# Tuning a two-helix minibinder against a DUF3800 protein

The starting design was a 72-residue minibinder that laid two helices against a DUF3800 domain-containing protein from Candidatus Saccharibacteria. Nothing here was measured: every structure and outcome was computed.

Target sequence: MENIETLLSATNVYIDESGHTDDPSSNTMVLGALWISVPQLSLFTDAIRTVKKKHNIASHREIKWTKVSPAKLDYYKELVDVFFAVEQVNYRAVVIDKSIIDYETYNKTRDDFYYSMTYILVRTIAEKRYGDMRLFLDYKDAWSGIRTTKLAGYLNNTSSLNSKSLSAQPVRSHEVVGLQLSDILTGAVMYANKPQEEQKSDAKKELIAHIEQRSGQKLTCGTPYSSEKINILKWKPKR

Starting binder sequence: MSRRERRRRNRRIRRIYKKVFRKLDRAFDDLIEAIEDSGLPEEEANNLILDAMFEVFLIEMGLVDEMLELEK

In silico complex, binder last:
């Protein structure tokens, strides 16, 4: 159980999507959230900056899953090590079989699906924290200012268990390290869950192995719903 | 009905909706706890929780839309 200061602190949630990046024919979608207690933000960002300096990477250079390579593997392993070393920095993902999503059965739009998935990601965080929540959504994904405002309206009006102020904003991932780390973890979960014959990058497989060693968790397996540091929820929606 | 009377009526309806939301939240927490305590395999437990959570939130969004229409 976190102390009272952590429970009352604001939480930043960095949401990223993967499901069209590596294989457009893939039936898997991953919606991931890296979430950080705000008092830990400077420790987290300073640690990332230190890793960049150690590896001679410019401070503004975007961290991206698609840039994982043999030459930069040690750099990416150390970025992952920052995630594990800094307390109150956690990751949650939903791995969805999108071949069975039937919007007519759900009687809702594609936007309603994304709002619901975002709710799934943040509800447990909201149960564990009493402070404000700040959602940061990758602007290049399907999130516009209008959709983001509507999302925040739904989340604030449905009154999760721990009534709190929730804001949501689209941001450019190039400028936001939290989204960049979320991209790494979401990319890793997506890659691990694609067919074995499509997993051709040894560097990406080694980074996944490193994440699994540090967490004690296979990225292809679900975790308990309430798991905190690494939480992976596998979902096959009913038809 | 006057504009003032309509606003009072709408505030009462909004309070009813928010009470329903609180009850749904508590019922859903009880559901999650029961599933976590069931001994079901993790993947099956996660599917049950996610199926329920998705359906409940779809209903809640519809109710929020109705509640916000009352304020116009």
């Amino acid at each position: 159980m976190e102390n009272i200061e952590t429970l009352l602190s604001a939480t930043n949630v960095y949401i990223d999507e993967s499901g069209h990046t590596d294989d457009p024919s893939s039936n898997t979608m991953v919606l991931g959230a890296l979430w950080i207690s705000v008092p830990q933000l400077s420790l987290f960002t300073d640690a990332i900056r230190t890793v960049k300096k150690k590896h001679n990477i410019a401070s503004h250079r975007e961290i991206k899953w698609t840039k994982v390579s043999p030459a930069k593997l040690d750099y990416y392993k150390e970025l992952v090590d920052v995630f594990f070393a800094v307390e109150q920095v956690n990751y949650r993902a939903v791995v969805i079989d999108k071949s069975i999503i039937d919007y007519e059965t759900y009687n809702k739009t594609r936007d309603d699906f994304y709002y619901s998935m975002t709710y799934i990601l943040v509800r447990t965080i909201a149960e564990k924290r009493y402070g404000d929540m700040r959602l940061f959504l990758d602007y290049k994904d399907a999130w516009s200012g209008i959709r983001t405002t509507k999302l925040a309206g739904y989340l604030n009006n449905t009154s999760s268990l721990n009534s709190k102020s929730l804001s949501a904003q689209p941001v450019r991932s190039h400028e936001v390290v939290g989204l960049q780390l979320s991209d790494i973890l979401t990319g890793a979960v997506m890659y691990a869950n694609k067919p074995q014959e499509e997993q051709k990058s040894d560097a990406k497989k080694e980074l996944i192995a490193h994440i699994e060693q540090r967490s004690g968790q296979k990225l292809t397996c679900g975790t308990p719903y309430s798991s905190e540091k690494i939480n992976i929820l596998k979902w096959k929606p009913k038809r | 009905m006057s504009r003032r009377e309509r606003r009072r009526r709408n505030r009462r309806i909004r309070r009813i909706y928010k009470k329903v939301f609180r009850k749904l939240d508590r019922a859903f927490d009880d559901l999650i706890e029961a599933i976590e305590d069931s001994g079901l395999p993790e993947e099956e437990a996660n599917n049950l929780i996610l199926d329920a959570m998705f359906e409940v939130f779809l209903i809640e969004m519809g109710l929020v839309d109705e509640m916000l229409e009352l304020e116009k």

The binder's second helix set Leu50, Met53, Phe54 and Phe57 against a largely hydrophobic target surface that included Phe113, Tyr119, Ile120 and Trp235. Its first helix ran alongside, with Asp25 and Asp29 forming salt bridges to the target's Arg123. Every mutation below was in the binder, and residues numbered above 72 belong to the target.

## The aromatic patch and its polar borders

The first candidate changed glutamate 42 to valine and phenylalanine 54 to tyrosine, and predicted binding was stronger. Val42 kept the contact with the target's Pro224 and added Thr223, while the binder's Glu43 gained a hydrogen bond to the Gly222 backbone. Tyr54 still lay against Phe113, Ser116 and Trp235, though in this model it left Tyr106 and Met117. A closer fit to the target loop may have helped, but neither mutation was tested alone. Both were carried forward.

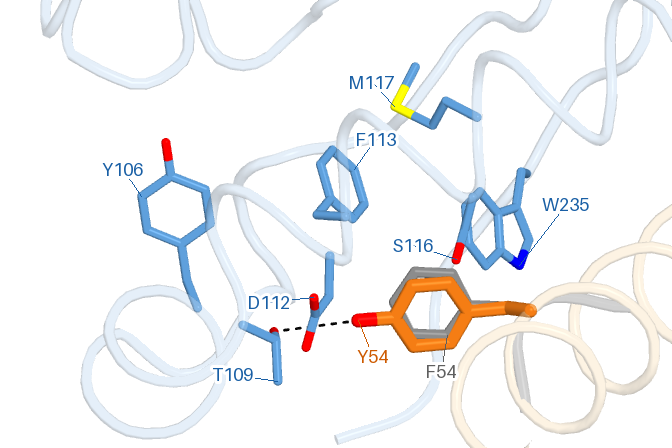
Phenylalanine 54 to tyrosine, with the old side chain gray, the new one orange, and target residues including Phe113, Ser116 and Trp235 blue. Only one of the repeated predictions is pictured each time, with dashes for its possible hydrogen bonds; the text counts only contacts that most of the models share.

Changing aspartate 25 to alanine and glutamate 43 to arginine sent computed binding down. Asp25 had hydrogen-bonded to the target's Arg123 and Ser160, which alanine only grazed. Arg43 gave up the bond to Gly222 and put a positive charge beside Lys234, where repulsion was likely.

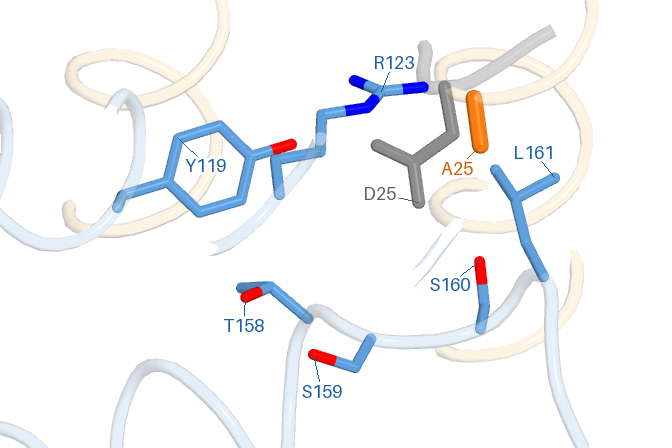
Aspartate 25 to alanine, near the target's Arg123 and Ser160.

With asparagine 46 to isoleucine and asparagine 47 to leucine, the binder was far less likely to bind, by the model. The asparagines had hydrogen-bonded to the target backbone, Asn46 at Thr223 and Tyr225, and Asn47 at Lys236. This candidate could not be placed reliably, so its contacts were unknown. Hydrocarbon side chains cannot make such bonds, a plausible reason for the drop.

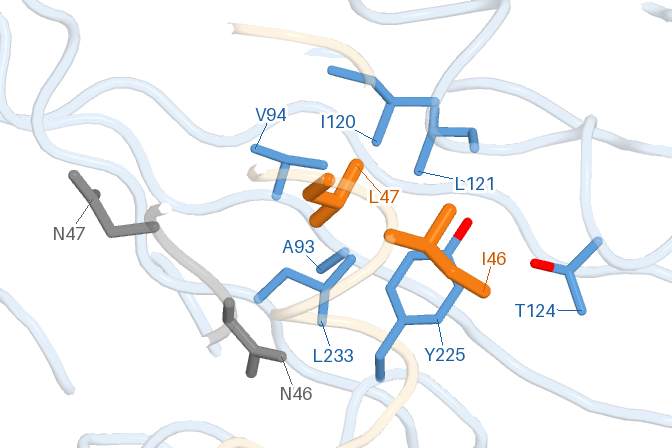
Asparagine 46 to isoleucine and asparagine 47 to leucine, laid onto the earlier design's pose near the target's Val94, Tyr225 and Leu233.

The modelled interface deteriorated with aspartate 51 to alanine and aspartate 65 to arginine. Ala51 lost a hydrogen bond to the target's Trp235 and a salt bridge to Lys238. Arg65 preserved the bond to Tyr154 and added a salt bridge to Asp112. That gain apparently did not cover the losses, which included the contact between the binder's Glu43 and Gly222.

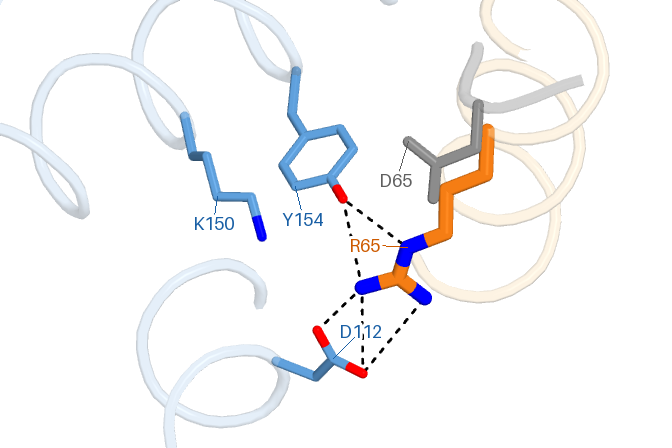
Aspartate 65 to arginine, with the target's Asp112, Lys150 and Tyr154.

## Around the target's Arg123 and Glu127

Next came isoleucine 32 to glutamate and glutamate 60 to lysine, and computed binding went up. Position 32 rested on the target's Tyr225 as before. Glu60 had merely leaned on Thr158, whereas Lys60 also formed a salt bridge with Glu127 and hydrogen bonds to Tyr119 and the Thr158 backbone. The binder's Asp29 gained a salt bridge to Lys128. Better charge pairing was the likeliest explanation, although the lysine was not tested alone. Both mutations joined the best design so far.

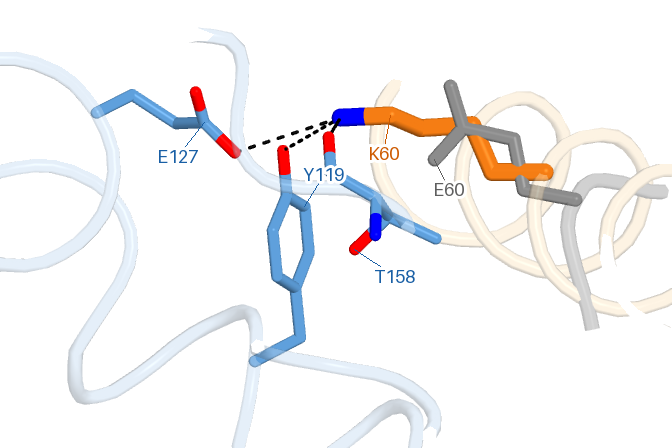
Glutamate 60 to lysine, among the target's Tyr119, Glu127 and Thr158.

Predicted binding was weaker after changing aspartate 29 to glutamine and lysine 60 to asparagine. These neutral amides gave up the salt bridges from position 29 to the target's Arg123 and Lys128, and from position 60 to Glu127. Asn60 found hydrogen bonds to Asn157, Thr158 and the Tyr154 backbone, but this charged patch seemed to prefer charged partners.

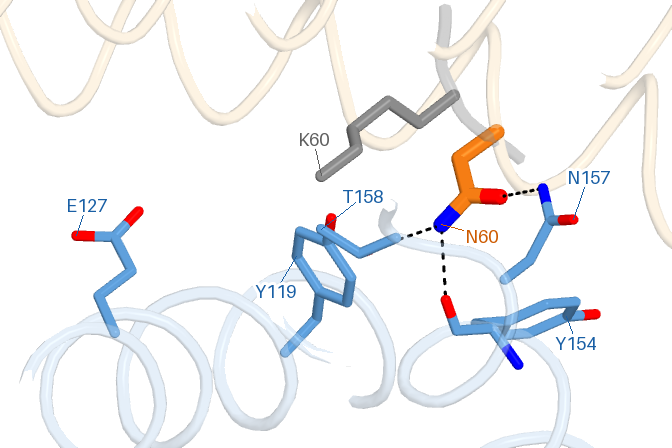
Lysine 60 to asparagine, near the target's Glu127, Tyr154, Asn157 and Thr158.

A candidate carrying glutamate 32 to tyrosine and methionine 67 to tyrosine was less likely to bind, by the model. Tyr32 met the target's Tyr225 without finding another partner, and Tyr67 made no lasting contact where methionine had touched Asn157. The binder's Arg14 also lost its hydrogen bond to Asn157, and Asp25 its salt bridge to Arg123. The rings appeared to add bulk without improving the fit.

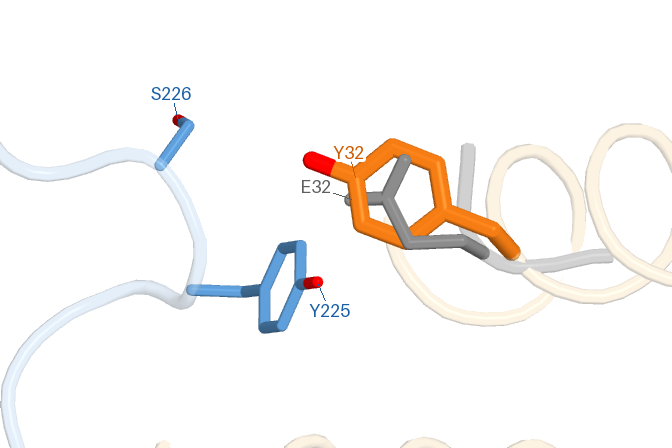
Glutamate 32 to tyrosine, beside the target's Tyr225 and Ser226.

With phenylalanine 28 to leucine and glutamate 32 to isoleucine, the modelled interface improved. Leu28 still lay against the target's Arg123, and the restored Ile32 against Tyr225. Elsewhere, the binder's Val42 reached Gly222, while Asp25 and Asn46 each traded one polar interaction for another. The contacts did not clearly explain the gain. Both mutations were kept.

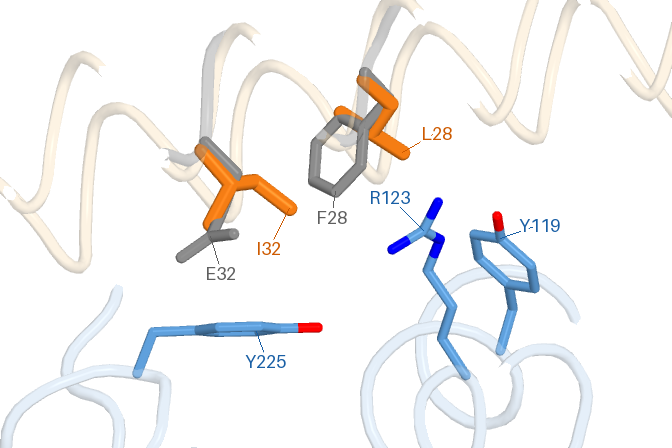
Phenylalanine 28 to leucine and glutamate 32 to isoleucine, with the target's Tyr119, Arg123 and Tyr225.

## The hydrophobic centre and its flank

Computed binding went down with leucine 28 to glutamate and phenylalanine 57 to alanine. Glu28 added a hydrogen bond to the target's Tyr119 and a salt bridge to Arg123. Ala57, however, touched only Ser116 and Tyr119, whereas the ring had also reached Tyr115, Leu155 and Thr158. Removing it probably left a gap that the new polar contacts could not offset.

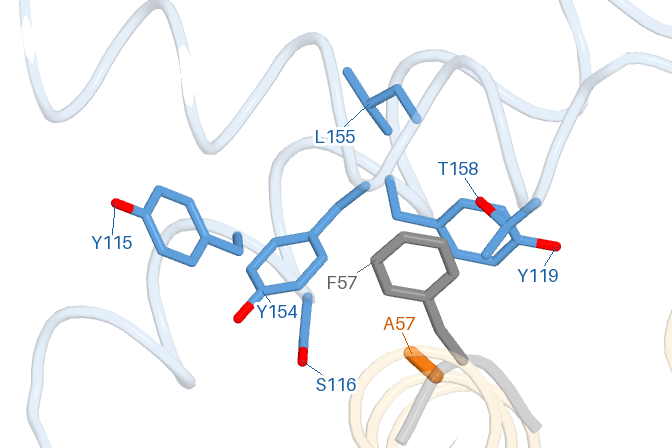
Phenylalanine 57 to alanine, among the target's Tyr115, Tyr119, Leu155 and Thr158.

Methionine 53 to glutamine, paired with tyrosine 54 to phenylalanine, weakened predicted binding. Gln53 gained a hydrogen bond to the target's Tyr225 but left Arg123. In the best design so far, Tyr54 reached Tyr106 and Met117, and Phe54 here reached neither. Since phenylalanine had touched both in the starting design, that difference was weak evidence. Placing a polar amide against Ile120 may also have been costly.

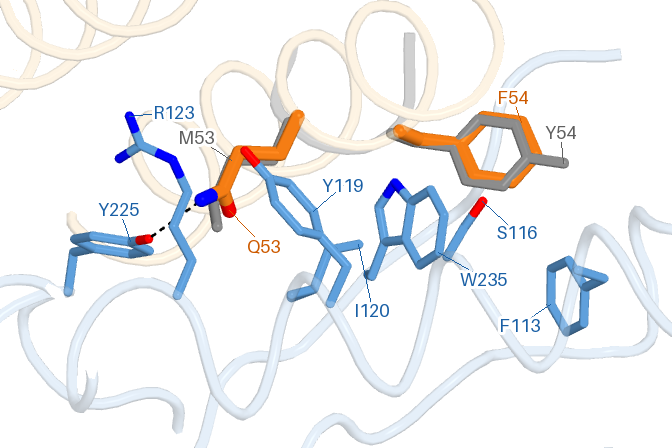
Methionine 53 to glutamine and tyrosine 54 to phenylalanine, near the target's Phe113, Ile120, Tyr225 and Trp235.

Changing arginine 14 to tyrosine and phenylalanine 21 to isoleucine made the modelled interface deteriorate. Both original residues had engaged the target's Asn157, the arginine through a hydrogen bond and the ring through packing. Tyr14 hardly reached it, and the smaller Ile21 kept only Thr158, suggesting a looser hold on the end of this target helix.

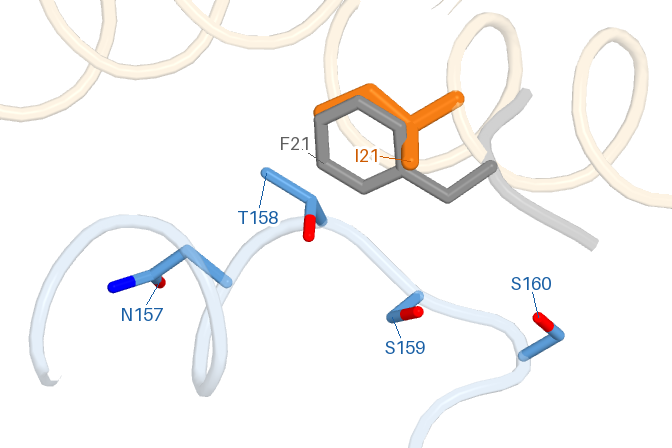
Phenylalanine 21 to isoleucine, beside the target's Asn157 and Thr158.

## The target loops around Ser160 and Tyr225

Aspartate 25 to arginine, together with tyrosine 54 to threonine, sent computed binding sharply down. Arg25 lay against the target's Thr158 and Ser159 without the former hydrogen bonds to Arg123 and Ser160. Thr54 only skimmed the aromatic patch that tyrosine had covered, and the whole binder shifted. Losing a large central side chain and a polar anchor together may have unseated it.

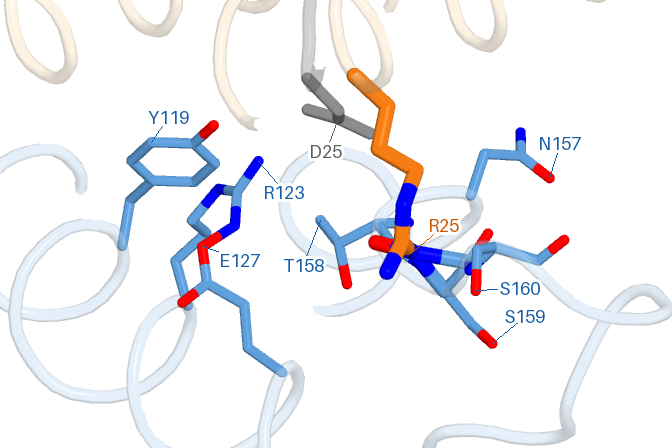
Aspartate 25 to arginine, near the target's Arg123, Thr158, Ser159 and Ser160.

By the model, aspartate 25 to asparagine and asparagine 47 to tyrosine left the binder less likely to bind. Asn25 hydrogen-bonded to the target's Ser160 and the Thr158 backbone, and removed a negative charge near Glu127, but lost the bond to Arg123. Tyr47 exchanged a hydrogen bond to the Lys236 backbone for contact with Trp235. Either trade could have been responsible, as could the lost salt bridge from the binder's Asp29 to Lys128.

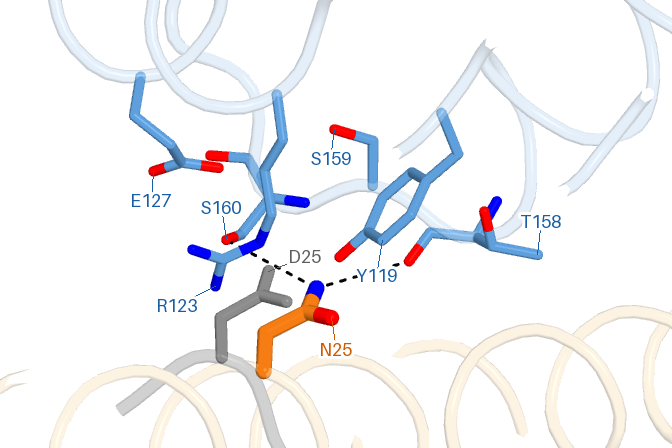
Aspartate 25 to asparagine, with the target's Arg123, Glu127, Thr158 and Ser160.

For aspartate 25 to glycine and glutamate 43 to valine, predicted binding was much weaker. Gly25 kept its backbone hydrogen bond to the target's Arg123 but had no side chain to offer Ser160. Val43 lost both the bond to Gly222 and a salt bridge to Lys234. Glycine also tends to destabilize helices, which may have compounded these losses.

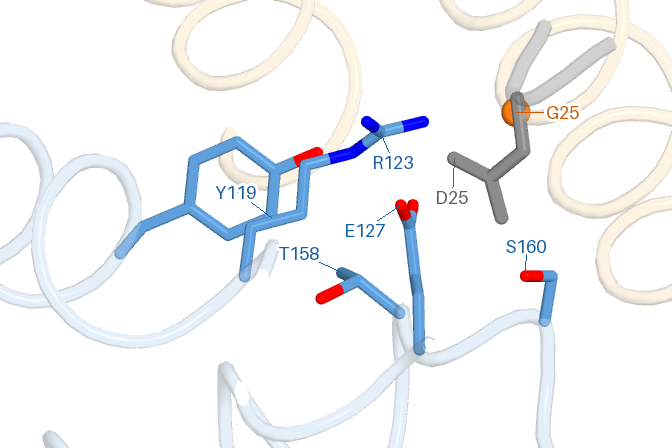
Aspartate 25 to glycine, near the target's Arg123 and Ser160.

Arginine 22 to leucine and valine 64 to tyrosine left computed binding about the same. Leu22 largely withdrew from the target's Ser160, while Tyr64 added contact with Thr158 and a hydrogen bond to Asn157. The binder's Arg14 lost its own bond to Asn157, so gains and losses may have cancelled. Neither mutation was kept.

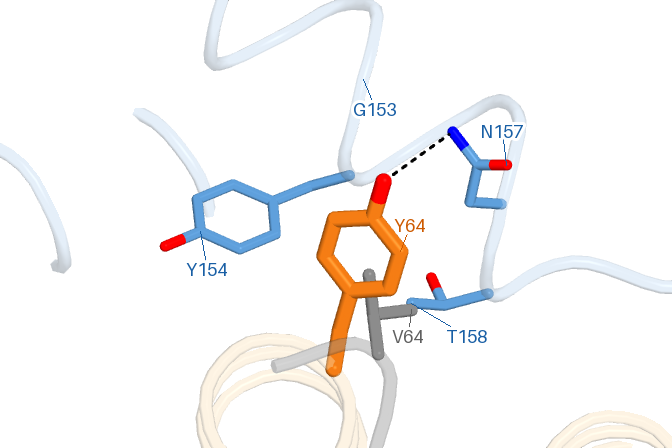
Valine 64 to tyrosine, against the target's Tyr154, Asn157 and Thr158.

With asparagine 46 to tyrosine and methionine 53 to glutamine, the modelled interface deteriorated greatly. Tyr46 packed broadly and hydrogen-bonded to the target's Arg92 and Asn231, but abandoned the backbone of Thr223 and Lys234. Gln53 bonded to Tyr225 and lost methionine's packing. The same glutamine had accompanied a smaller decline earlier, hinting that tyrosine suited position 46 poorly despite its new contacts.

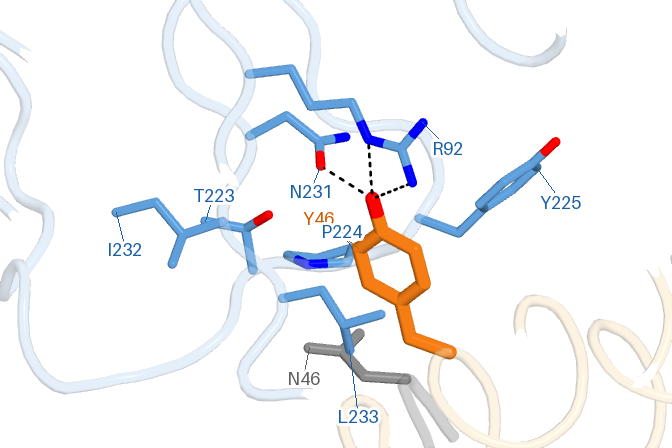
Asparagine 46 to tyrosine, among the target's Arg92, Thr223, Asn231 and Leu233.

## The interface as a whole

The best design overall carried phenylalanine 28 to leucine, glutamate 42 to valine, phenylalanine 54 to tyrosine and glutamate 60 to lysine. Its predicted binding was far stronger than that of the starting design, and its interface was modelled with confidence.

Final binder sequence: MSRRERRRRNRRIRRIYKKVFRKLDRALDDLIEAIEDSGLPVEEANNLILDAMYEVFLIKMGLVDEMLELEK

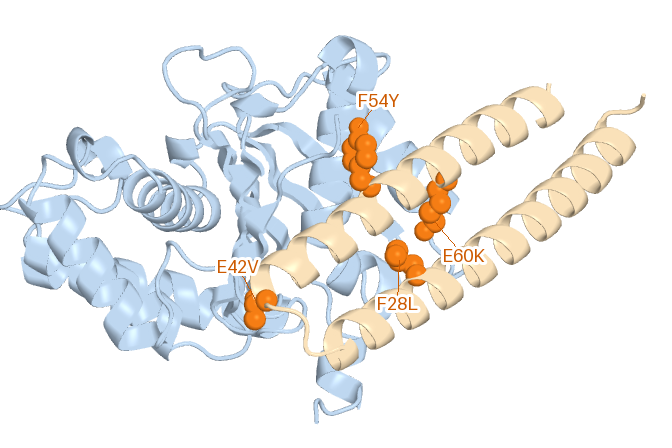
The final complex, with the target pale blue, the binder pale orange and the side chains that differ from the start as orange spheres.

Because mutations came in pairs, preferences at single positions remained inferences. The predictions favored a binder with a hydrophobic centre: Leu50 and Met53 against the target's Ile120, and large rings at 54 and 57 against Trp235 and Tyr119, respectively. Aliphatic residues at 28, 32 and 42 suited the margins. Around these, they favored Glu43, Asn46 and Asn47 for bonding to the target backbone, Asp25 for Ser160 and Asp51 for Trp235, with Arg14 and Phe21 against Asn157. Charges fared best when complementary, with Asp29 facing the target's Arg123 and Lys128, and Lys60 facing Glu127.

The predictions argued against shrinking the central rings, making position 53 polar, replacing Asp25, or trading hydrogen bonds to the target backbone for hydrophobic bulk.